An aspartate sits in a loop just ahead of a short strand in the NET domain of bromodomain-containing protein C631.02 from Schizosaccharomyces pombe, the target here. Along that strand, glutamates alternate with isoleucines, placing negative charge and hydrophobic surface side by side. The binder is a nanobody. Every structure and binding effect described here is computed, and none is measured.

Target sequence: RSLSVDIYPPITYEMQNELAEQCNYLSADQLSHVAEILRAALPHLRNTDEIEIDVSAMPPDVFYKVYYYVCKGDEIGAEAL

Starting nanobody: EVQLVESGGGLVQPGGSLTLSCAASGFTFSDYDMAWYRQAPGKKRELVAYIDTDGSAIYMKSVKGRFTISRDNAKNSVYLQMNSLRAEDTAVYYCAALRSSDYRTYWGQGTLVTVSS

Predicted starting complex, target first:
């Protein structure tokens, strides 16, 4: 009965603030990769021409993929999975 | 020979609007993602908006709903429509050209936007 807890630990405000701050310093290549993650994970974004980066609105699976890529380096990048 | 030339900056009152333009030359424009960055005095440069080669855009939360990035590949130009301007939008705005296969980013010289009553 712990499957939902075991998949994604709670996302803290500290983690959200860290990601939001780092988004202001991303290279263009990193931004392109974040956009790929968002469009791949959120199909409704494929039909829109605009994406807002709002870290508080990311679903947990998307948040963790972006968070590890942006804040923890490329060792856990999506390509490894 | 690569050139990005920004224009359209100026003095505007809070709540006002400006359109920034960036004319590009010296590279195949349609192959590059484009972006606007800004740098306020004493602050680090920050991303404002980004547009990929297909015309899909990304905005930072601080400008979403107020700013619109667009591109015209036939004119080798990228634009930033800025509405509902606020004092905190005061900065030098830089056009940037980016491609993932080319780790080099090309920068313009910047255009100053001052939002003051």
């Amino acid at each position: 009965r712990s499957l939902s807890v075991d998949i994604y630990p709670p996302i803290t405000y500290e983690m959200q603030n860290e990601l939001a701050e780092q988004c202001n310093y991303l290279s263009a290549d990193q931004l392109s990769h974040v956009a790929e993650i968002l469009r791949a994970a959120l199909p409704h974004l494929r039909n829109t021409d605009e994406i807002e980066i709002d870290v508080s609105a990311m679903p947990p699976d998307v948040f963790y993929k972006v968070y590890y890529y942006v804040c923890k380096g490329d060792e856990i990048g999506a390509e490894a999975l | 020979e690569v050139q990005l030339v920004e224009s359209g900056g100026g003095l505007v009152q809070p709540g006002g609007s400006l359109t920034l333009s960036c004319a590009a030359s010296g590279f195949t424009f349609s192959d590059y993602d484009m972006a606007w960055y800004r740098q306020a005095p004493g602050k680090k440069r920050e991303l404002v908006a980004y547009i990929d080669t297909d015309g899909s855009a990304i905005y930072m939360k601080s400008v979403k709903g107020r700013f619109t990035i667009s591109r015209d590949n036939a004119k080798n130009s990228v634009y930033l429509q800025m509405n509902s301007l606020r004092a905190e939008d005061t900065a030098v705005y830089y056009c940037a050209a980016l491609r993932s296969s080319d780790y080099r980013t090309y920068w313009g010289q910047g255009t100053l936007v001052t939002v003051s009553s």

Residues are numbered sequentially along each chain, with no antibody numbering scheme, which makes that aspartate the target's Asp49. Each variant is made from, and compared with, the parent sequence, meaning the best design so far. The first parent is the starting nanobody, which the calculation cannot place reliably on the target.

## Variant 1: positions 57 and 100

The binder takes tryptophan in place of Ala57, in its CDR2 loop, and histidine in place of Ser100, in CDR3. Neither old residue has contacts that can be assigned. The variant fares as poorly as the parent in the prediction and is dropped. Two larger, aromatic side chains leave it without a defined binding mode.

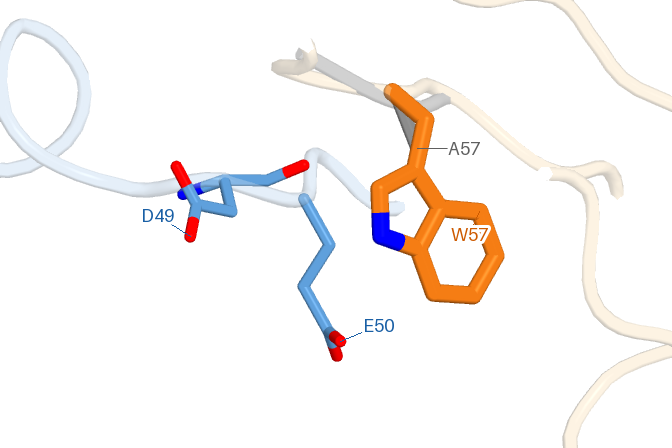
Tryptophan in place of binder Ala57, with the old side chain gray, the new one orange, and target Asp49 and Glu50 blue. Only one of the repeated predictions is pictured each time, with dashes for its possible hydrogen bonds; the text follows the consensus of the predictions, so the two can differ.

## Variant 2: positions 33 and 57

Threonine goes in place of the binder's Asp33, in CDR1, and tyrosine in place of Ala57, again with no known contacts to lose. Computed binding stays just as poor, and the parent stands. Removing this CDR1 charge while adding a ring to CDR2 gives no dependable interface.

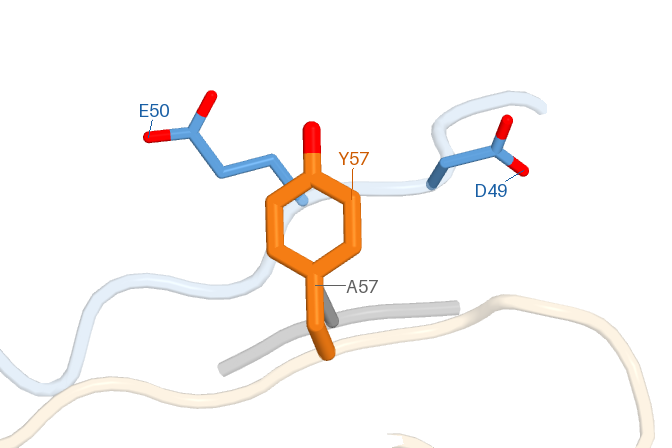
Tyrosine in place of binder Ala57, with target Asp49 and Glu50.

## Variant 3: positions 56 and 100

Two binder serines without established partners become charged: aspartate in place of Ser56, in CDR2, and arginine in place of Ser100. The calculation finds the result no better than the parent. Its position on the target remains uncertain, and neither mutation is kept.

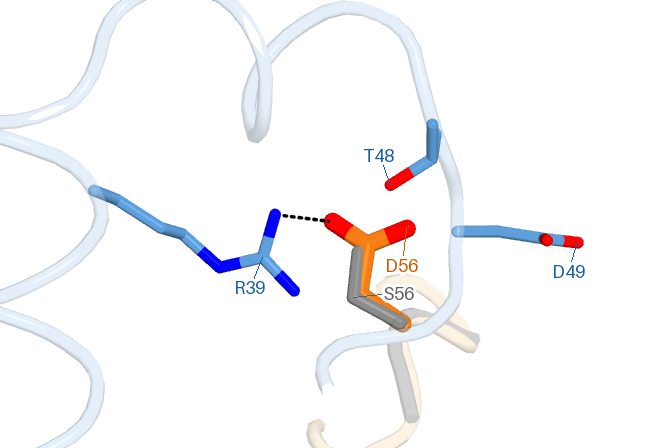
Aspartate in place of binder Ser56, with target Arg39, Thr48 and Asp49.

## Variant 4: position 58

Valine in place of the binder's Ile58 trims one carbon from a hydrophobic CDR2 residue whose contacts are undefined. This is an equally poor predicted binder, so isoleucine stays. With neither sequence docked reliably, the comparison says little about what the position prefers.

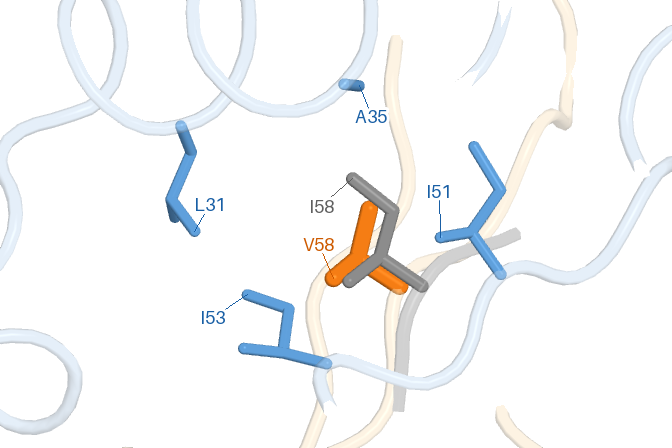
Valine in place of binder Ile58, with target Leu31, Ala35, Ile51 and Ile53.

## Variant 5: positions 56 and 102

The binder receives threonine in place of Ser56 and, in CDR3, serine in place of Asp102. Neither old residue has an identifiable partner. The variant comes out far ahead in the prediction and becomes the parent sequence.

There is now a defined complex, in which binder Thr56 rests against target Asp49, while binder Ser102 makes no persistent contact. Threonine's branched side chain may steady CDR2, and losing an aspartate may ease repulsion from an acidic site. Because the mutations arrive together, neither can take the credit.

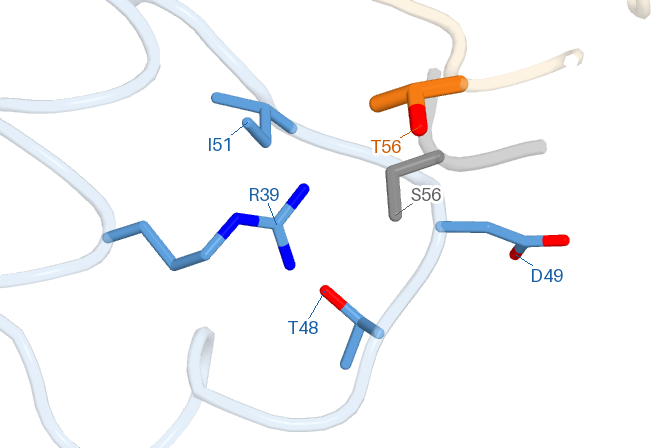
Threonine in place of binder Ser56, with target Arg39, Thr48, Asp49 and Ile51.

## Variant 6: positions 98 and 100

CDR3 takes glutamate in place of Leu98, which grazes target Leu26 and Ala28, and arginine in place of Ser100, which just reaches target Asp29. Computed binding goes down sharply, and both mutations are discarded.

The nanobody no longer has a reliable placement. A new negative charge near target Asp29 is a plausible cause, although this pair cannot separate the glutamate's effect from the arginine's.

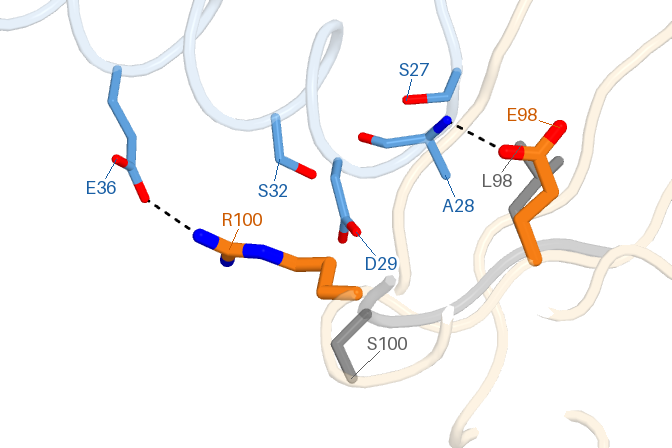
Glutamate and arginine in place of binder Leu98 and Ser100, with the parent overlaid on the variant's pose, beside target Ser27, Ala28, Asp29 and Ser32.

## Variant 7: positions 56, 100 and 101

This binder has histidine in place of Thr56, tyrosine in place of Ser100 and arginine in place of Ser101. In the parent, Thr56 lies against target Asp49, Ser100 brushes target Asp29, and the backbone of Ser101 hydrogen-bonds to that same Asp29. The calculation strongly disfavors the combination, and the parent is retained.

Once more the defined binding mode is lost. Three bulkier side chains may crowd the interface, but there are no trustworthy contacts to show which matters.

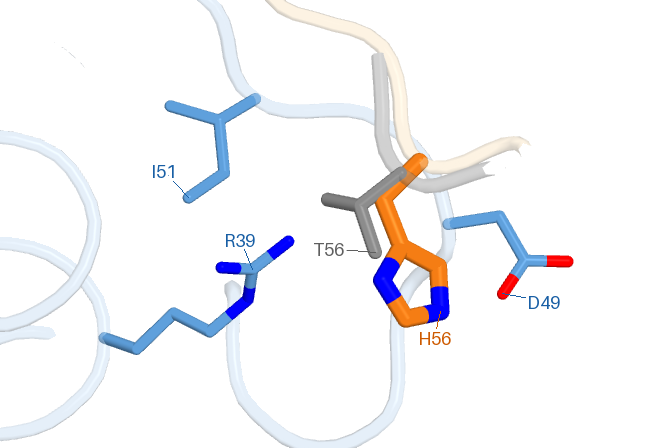
Histidine in place of binder Thr56, with target Arg39, Asp49 and Ile51.

## Variant 8: positions 56, 57 and 100

The binder mutations are aspartate in place of Thr56, lysine in place of Ala57 and arginine in place of Ser100. Beforehand, Thr56 touches target Asp49, Ala57 pairs backbone to backbone with target Asp49 and Ile51, and Ser100 skims target Asp29. The variant is predicted to bind much more tightly, and all three mutations enter the parent sequence.

Binder Lys57 keeps the backbone hydrogen bonds, adds a salt bridge to target Asp49 and lies along target Glu50. Binder Asp56 still touches target Asp49, while binder Arg100 only grazes target Ala28, Asp29 and Ser32. A positive charge beside two acidic residues makes lysine the likeliest contributor, though it is not tested alone.

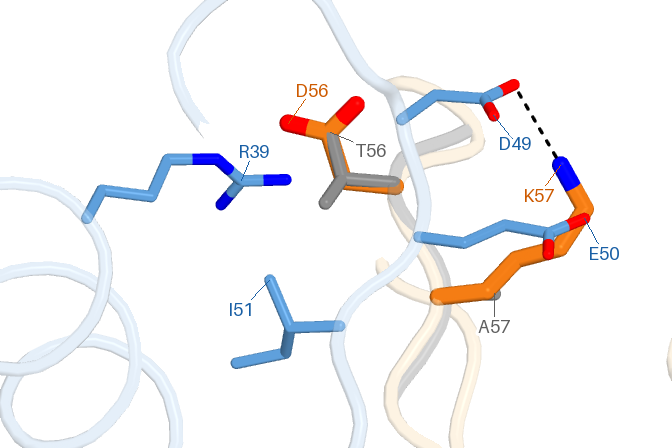
Lysine and aspartate in place of binder Ala57 and Thr56, with target Arg39, Asp49, Glu50 and Ile51.

## Variant 9: positions 98, 101 and 103

CDR3 receives glutamate in place of Leu98 and glycine in place of both Ser101 and Tyr103. The leucine sits against target Ala28, the serine's backbone bonds to target Asp29, and the tyrosine leans on target Ser27. Computed binding is about level, so the parent stays.

Binder Glu98 contacts target Ser27 and Ala28 and hydrogen-bonds to the latter's backbone. Binder Gly101 preserves the bond to target Asp29, but Gly103 has no lasting contact. Elsewhere, binder Leu47 and Tyr50 meet target Leu31 and Ala28, respectively, and binder Arg100 hydrogen-bonds to target Ser32. Gains and losses may roughly cancel.

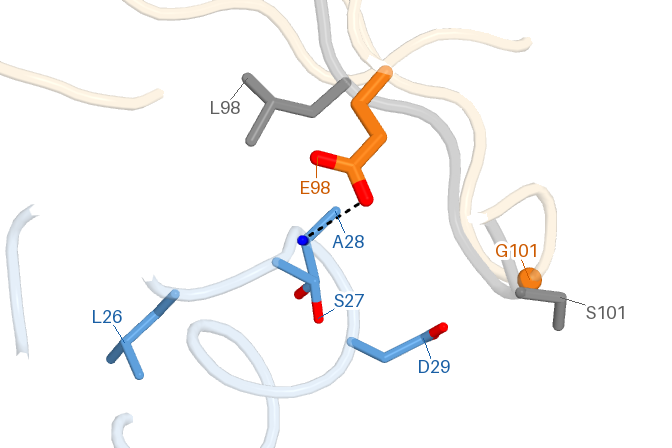
Glutamate and glycine in place of binder Leu98 and Ser101, with target Leu26, Ser27, Ala28 and Asp29.

## Variant 10: positions 55 and 57

Histidine goes in place of both Gly55 and Lys57 in CDR2. The glycine has only a glancing contact with target Asp49, whereas the lysine forms a salt bridge to it, touches target Glu50 and pairs with the target's backbone. This is a far poorer predicted binder and is set aside.

Binder His57 retains the backbone pairing and the Glu50 contact, but trades the salt bridge for a hydrogen bond to the backbone of target Asp49. A new salt bridge from binder Asp56 to target Arg39 does not make up the difference. Histidine is mostly neutral, so the lost charge is a likely cause. Binder His55, still scarcely touching target Asp49, may also strain a turn suited to glycine.

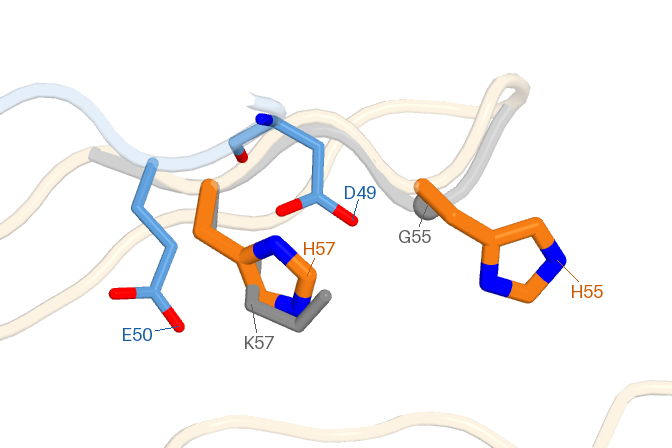
Histidines in place of binder Lys57 and Gly55, with target Asp49 and Glu50.

## Variant 11: positions 98 and 101

Glutamate in place of Leu98 and glycine in place of Ser101 return, now with the binder's Tyr103 intact. The old residues contact target Ala28 and Asp29, respectively. The variant comes out far behind in the prediction and is not carried forward.

Both new residues make the same contacts as in variant 9. In the binder's framework, however, Leu47 loses its backbone hydrogen bond to target Asn24. Binder Glu46 and Leu47 now press against that asparagine, and binder Lys44 against target Tyr25. The nanobody appears to shift, and the contrast with variant 9 suggests that removing Tyr103 gives it room to accommodate this pair.

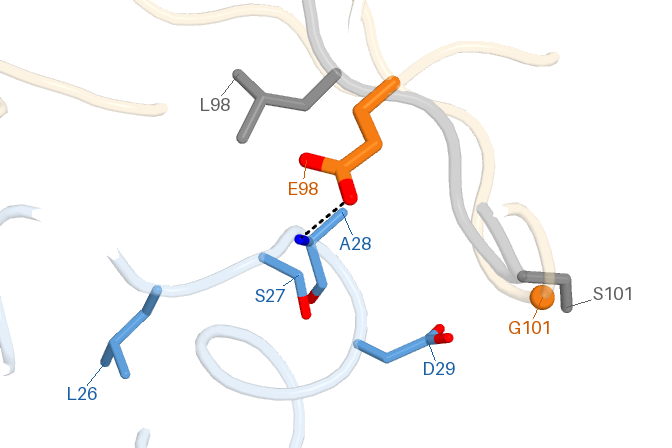
Glutamate and glycine in place of binder Leu98 and Ser101, beside target Leu26 through Asp29.

## Variant 12: position 100

The only mutation is glutamine in place of the binder's Arg100, which lightly touches target Ala28, Asp29 and Ser32. The calculation shows no real preference, and arginine remains.

Binder Gln100 settles against target Ala28 and Asp29. Positive charge therefore seems dispensable here, which argues against the arginine's charge as the source of the gain in variant 8.

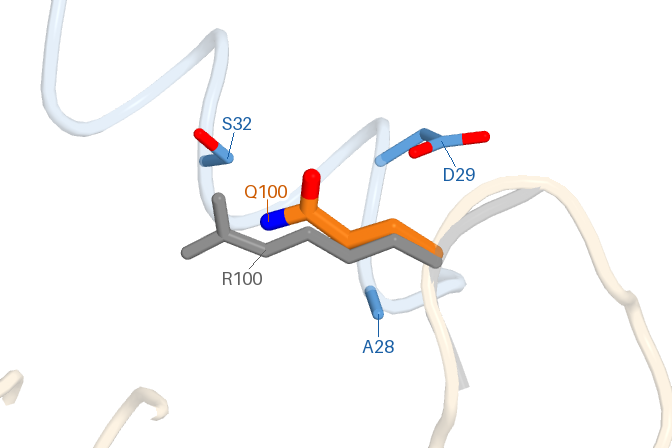
Glutamine in place of binder Arg100, with target Ala28, Asp29 and Ser32.

## Variant 13: positions 55 and 56

CDR2 takes serine in place of Gly55, which grazes target Asp49, and leucine in place of Asp56, which rests against it. Predicted binding is essentially unchanged, and the parent is kept.

The new residues touch target Asp49 much as the old ones do, and binder Arg100 gains a hydrogen bond to target Ser32. Position 56 apparently accepts either an acidic or a hydrophobic side chain, and position 55 does not strictly require glycine.

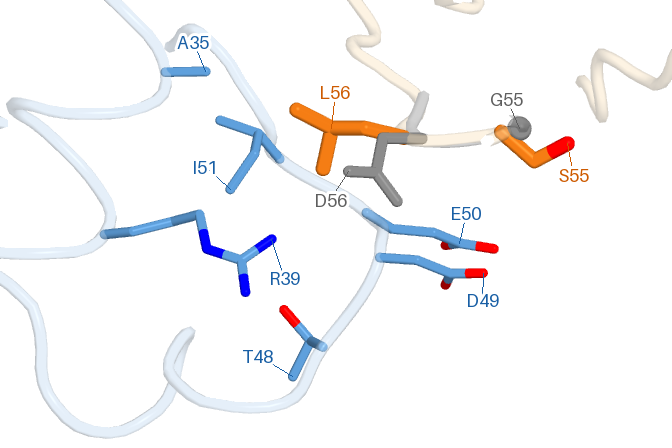
Leucine and serine in place of binder Asp56 and Gly55, with target residues including Arg39, Asp49 and Ile51.

## Variant 14: positions 55, 98 and 102

The binder gets aspartate in place of Gly55 and glutamate in place of both Leu98 and Ser102. In the parent, the glycine skims target Asp49, the leucine contacts target Ala28, and the serine brushes target Ser27 and Asp29. The variant is predicted to bind much more weakly and is dropped.

Binder Glu98 hydrogen-bonds to the backbone of target Ala28 and Asp29, but lies close to the negative charge of Asp29. Binder Asp55 and Glu102 only just reach target Asp49 and Asp29, respectively. The framework gains some contacts, including a hydrogen bond from binder Tyr37 to the backbone of target Leu26. It also loses the salt bridge from Lys44 to target Glu21 and the backbone hydrogen bonds from Leu47 to target Asn24 and from Lys61 to target Ile53. Three added acids facing an acidic surface probably push the binder out of position.

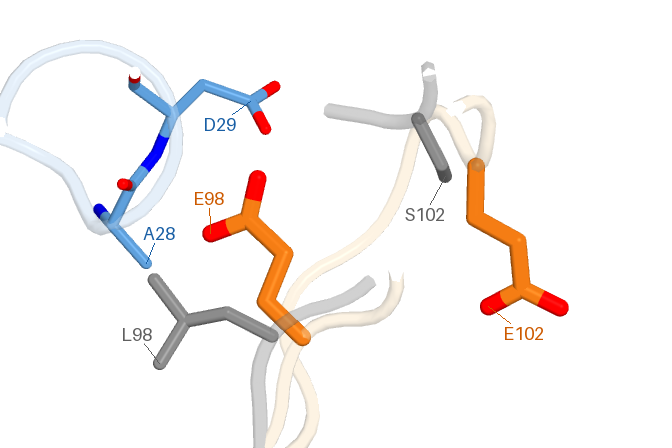
Glutamates in place of binder Leu98 and Ser102, with the parent overlaid on the variant's pose, beside target Ala28 and Asp29.

## Variant 15: position 101

Glycine in place of the binder's Ser101 now appears alone. The serine hydrogen-bonds through its backbone to target Asp29. Computed binding goes up slightly, and the mutation joins the parent sequence.

Binder Gly101 makes the same bond, so the contacts do not explain the small gain, though glycine's flexibility may help. The result also points to Glu98 as the costly mutation in variant 11, where Tyr103 is present.

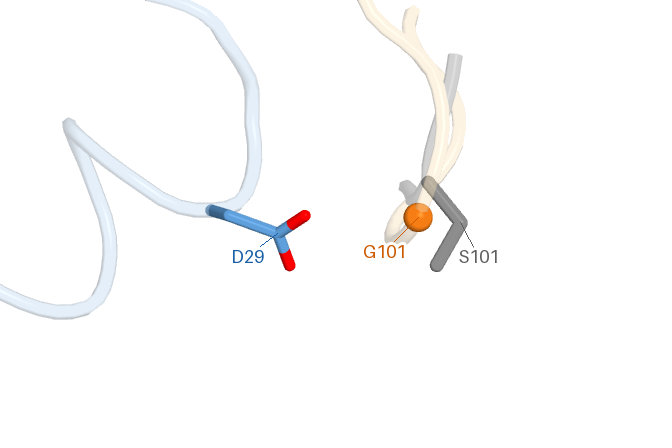
Glycine in place of binder Ser101, with target Asp29.

## Variant 16: position 56

Histidine goes in place of the binder's Asp56, which in this parent makes only faint contact with target Arg39 and Asp49. The two sequences come out about even in the prediction, so aspartate stays.

Binder His56 lies against target Asp49, and binder Ile58, Lys61 and Leu98 add contacts with target Ile51, Glu52 and Ser27, respectively. Extra contacts need not improve computed binding, and position 56 again looks tolerant when Lys57 is its neighbor.

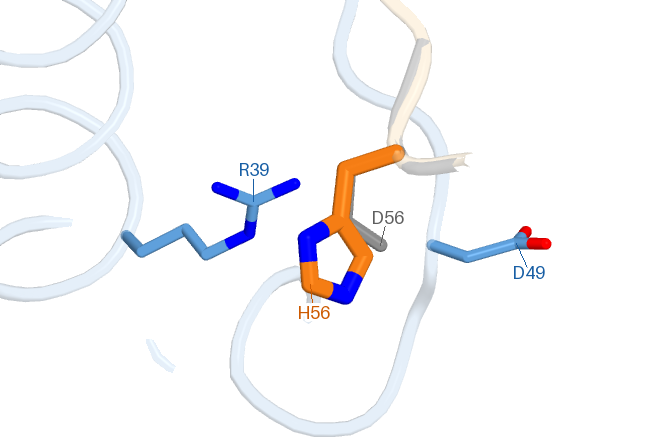
Histidine in place of binder Asp56, with target Arg39 and Asp49.

## What this target wants from a binder

The best design overall is variant 15, a far better predicted binder than the start, with a confidently modelled interface. It differs from the starting nanobody by Asp56, Lys57, Arg100, Gly101 and Ser102.

Final sequence: EVQLVESGGGLVQPGGSLTLSCAASGFTFSDYDMAWYRQAPGKKRELVAYIDTDGDKIYMKSVKGRFTISRDNAKNSVYLQMNSLRAEDTAVYYCAALRRGSYRTYWGQGTLVTVSS

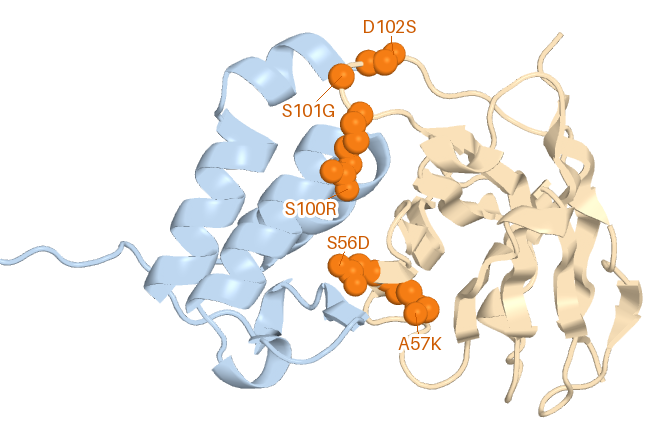
The whole final complex, with the target pale blue, the binder pale orange, and side chains that differ from the start as orange spheres.

The predictions favor a binder that pairs its backbone with the target's strand and sets positive charges beside the acids there. Binder Lys57, Tyr59 and Lys61 form backbone hydrogen bonds along target Asp49, Ile51 and Ile53. Binder Lys57, Lys61 and Lys64 form salt bridges with target Asp49, Asp54 and Glu50, respectively, while the hydrophobic surfaces of binder Tyr50, Ile58 and Met60 cover target Leu31 and Ile53. Binder Lys44 and the backbone of Leu47 engage target Glu21 and Asn24. Most of these positions are never mutated, so their roles rest on the modelled structure.

Around target Ser27, Ala28 and Asp29, the favored CDR3 offers Leu98 and Tyr103 for packing, a glycine at 101 that bonds through its backbone, and a small, neutral residue at 102. With Lys57 present, binder position 56 tolerates aspartate, leucine or histidine, and position 100 tolerates arginine or glutamine.

The calculation disfavors combinations that put histidines at binder positions 55 and 57, or that enlarge 56, 100 and 101 together. It most often disfavors added negative charge near target Asp29, particularly glutamate at binder position 98 while Tyr103 remains.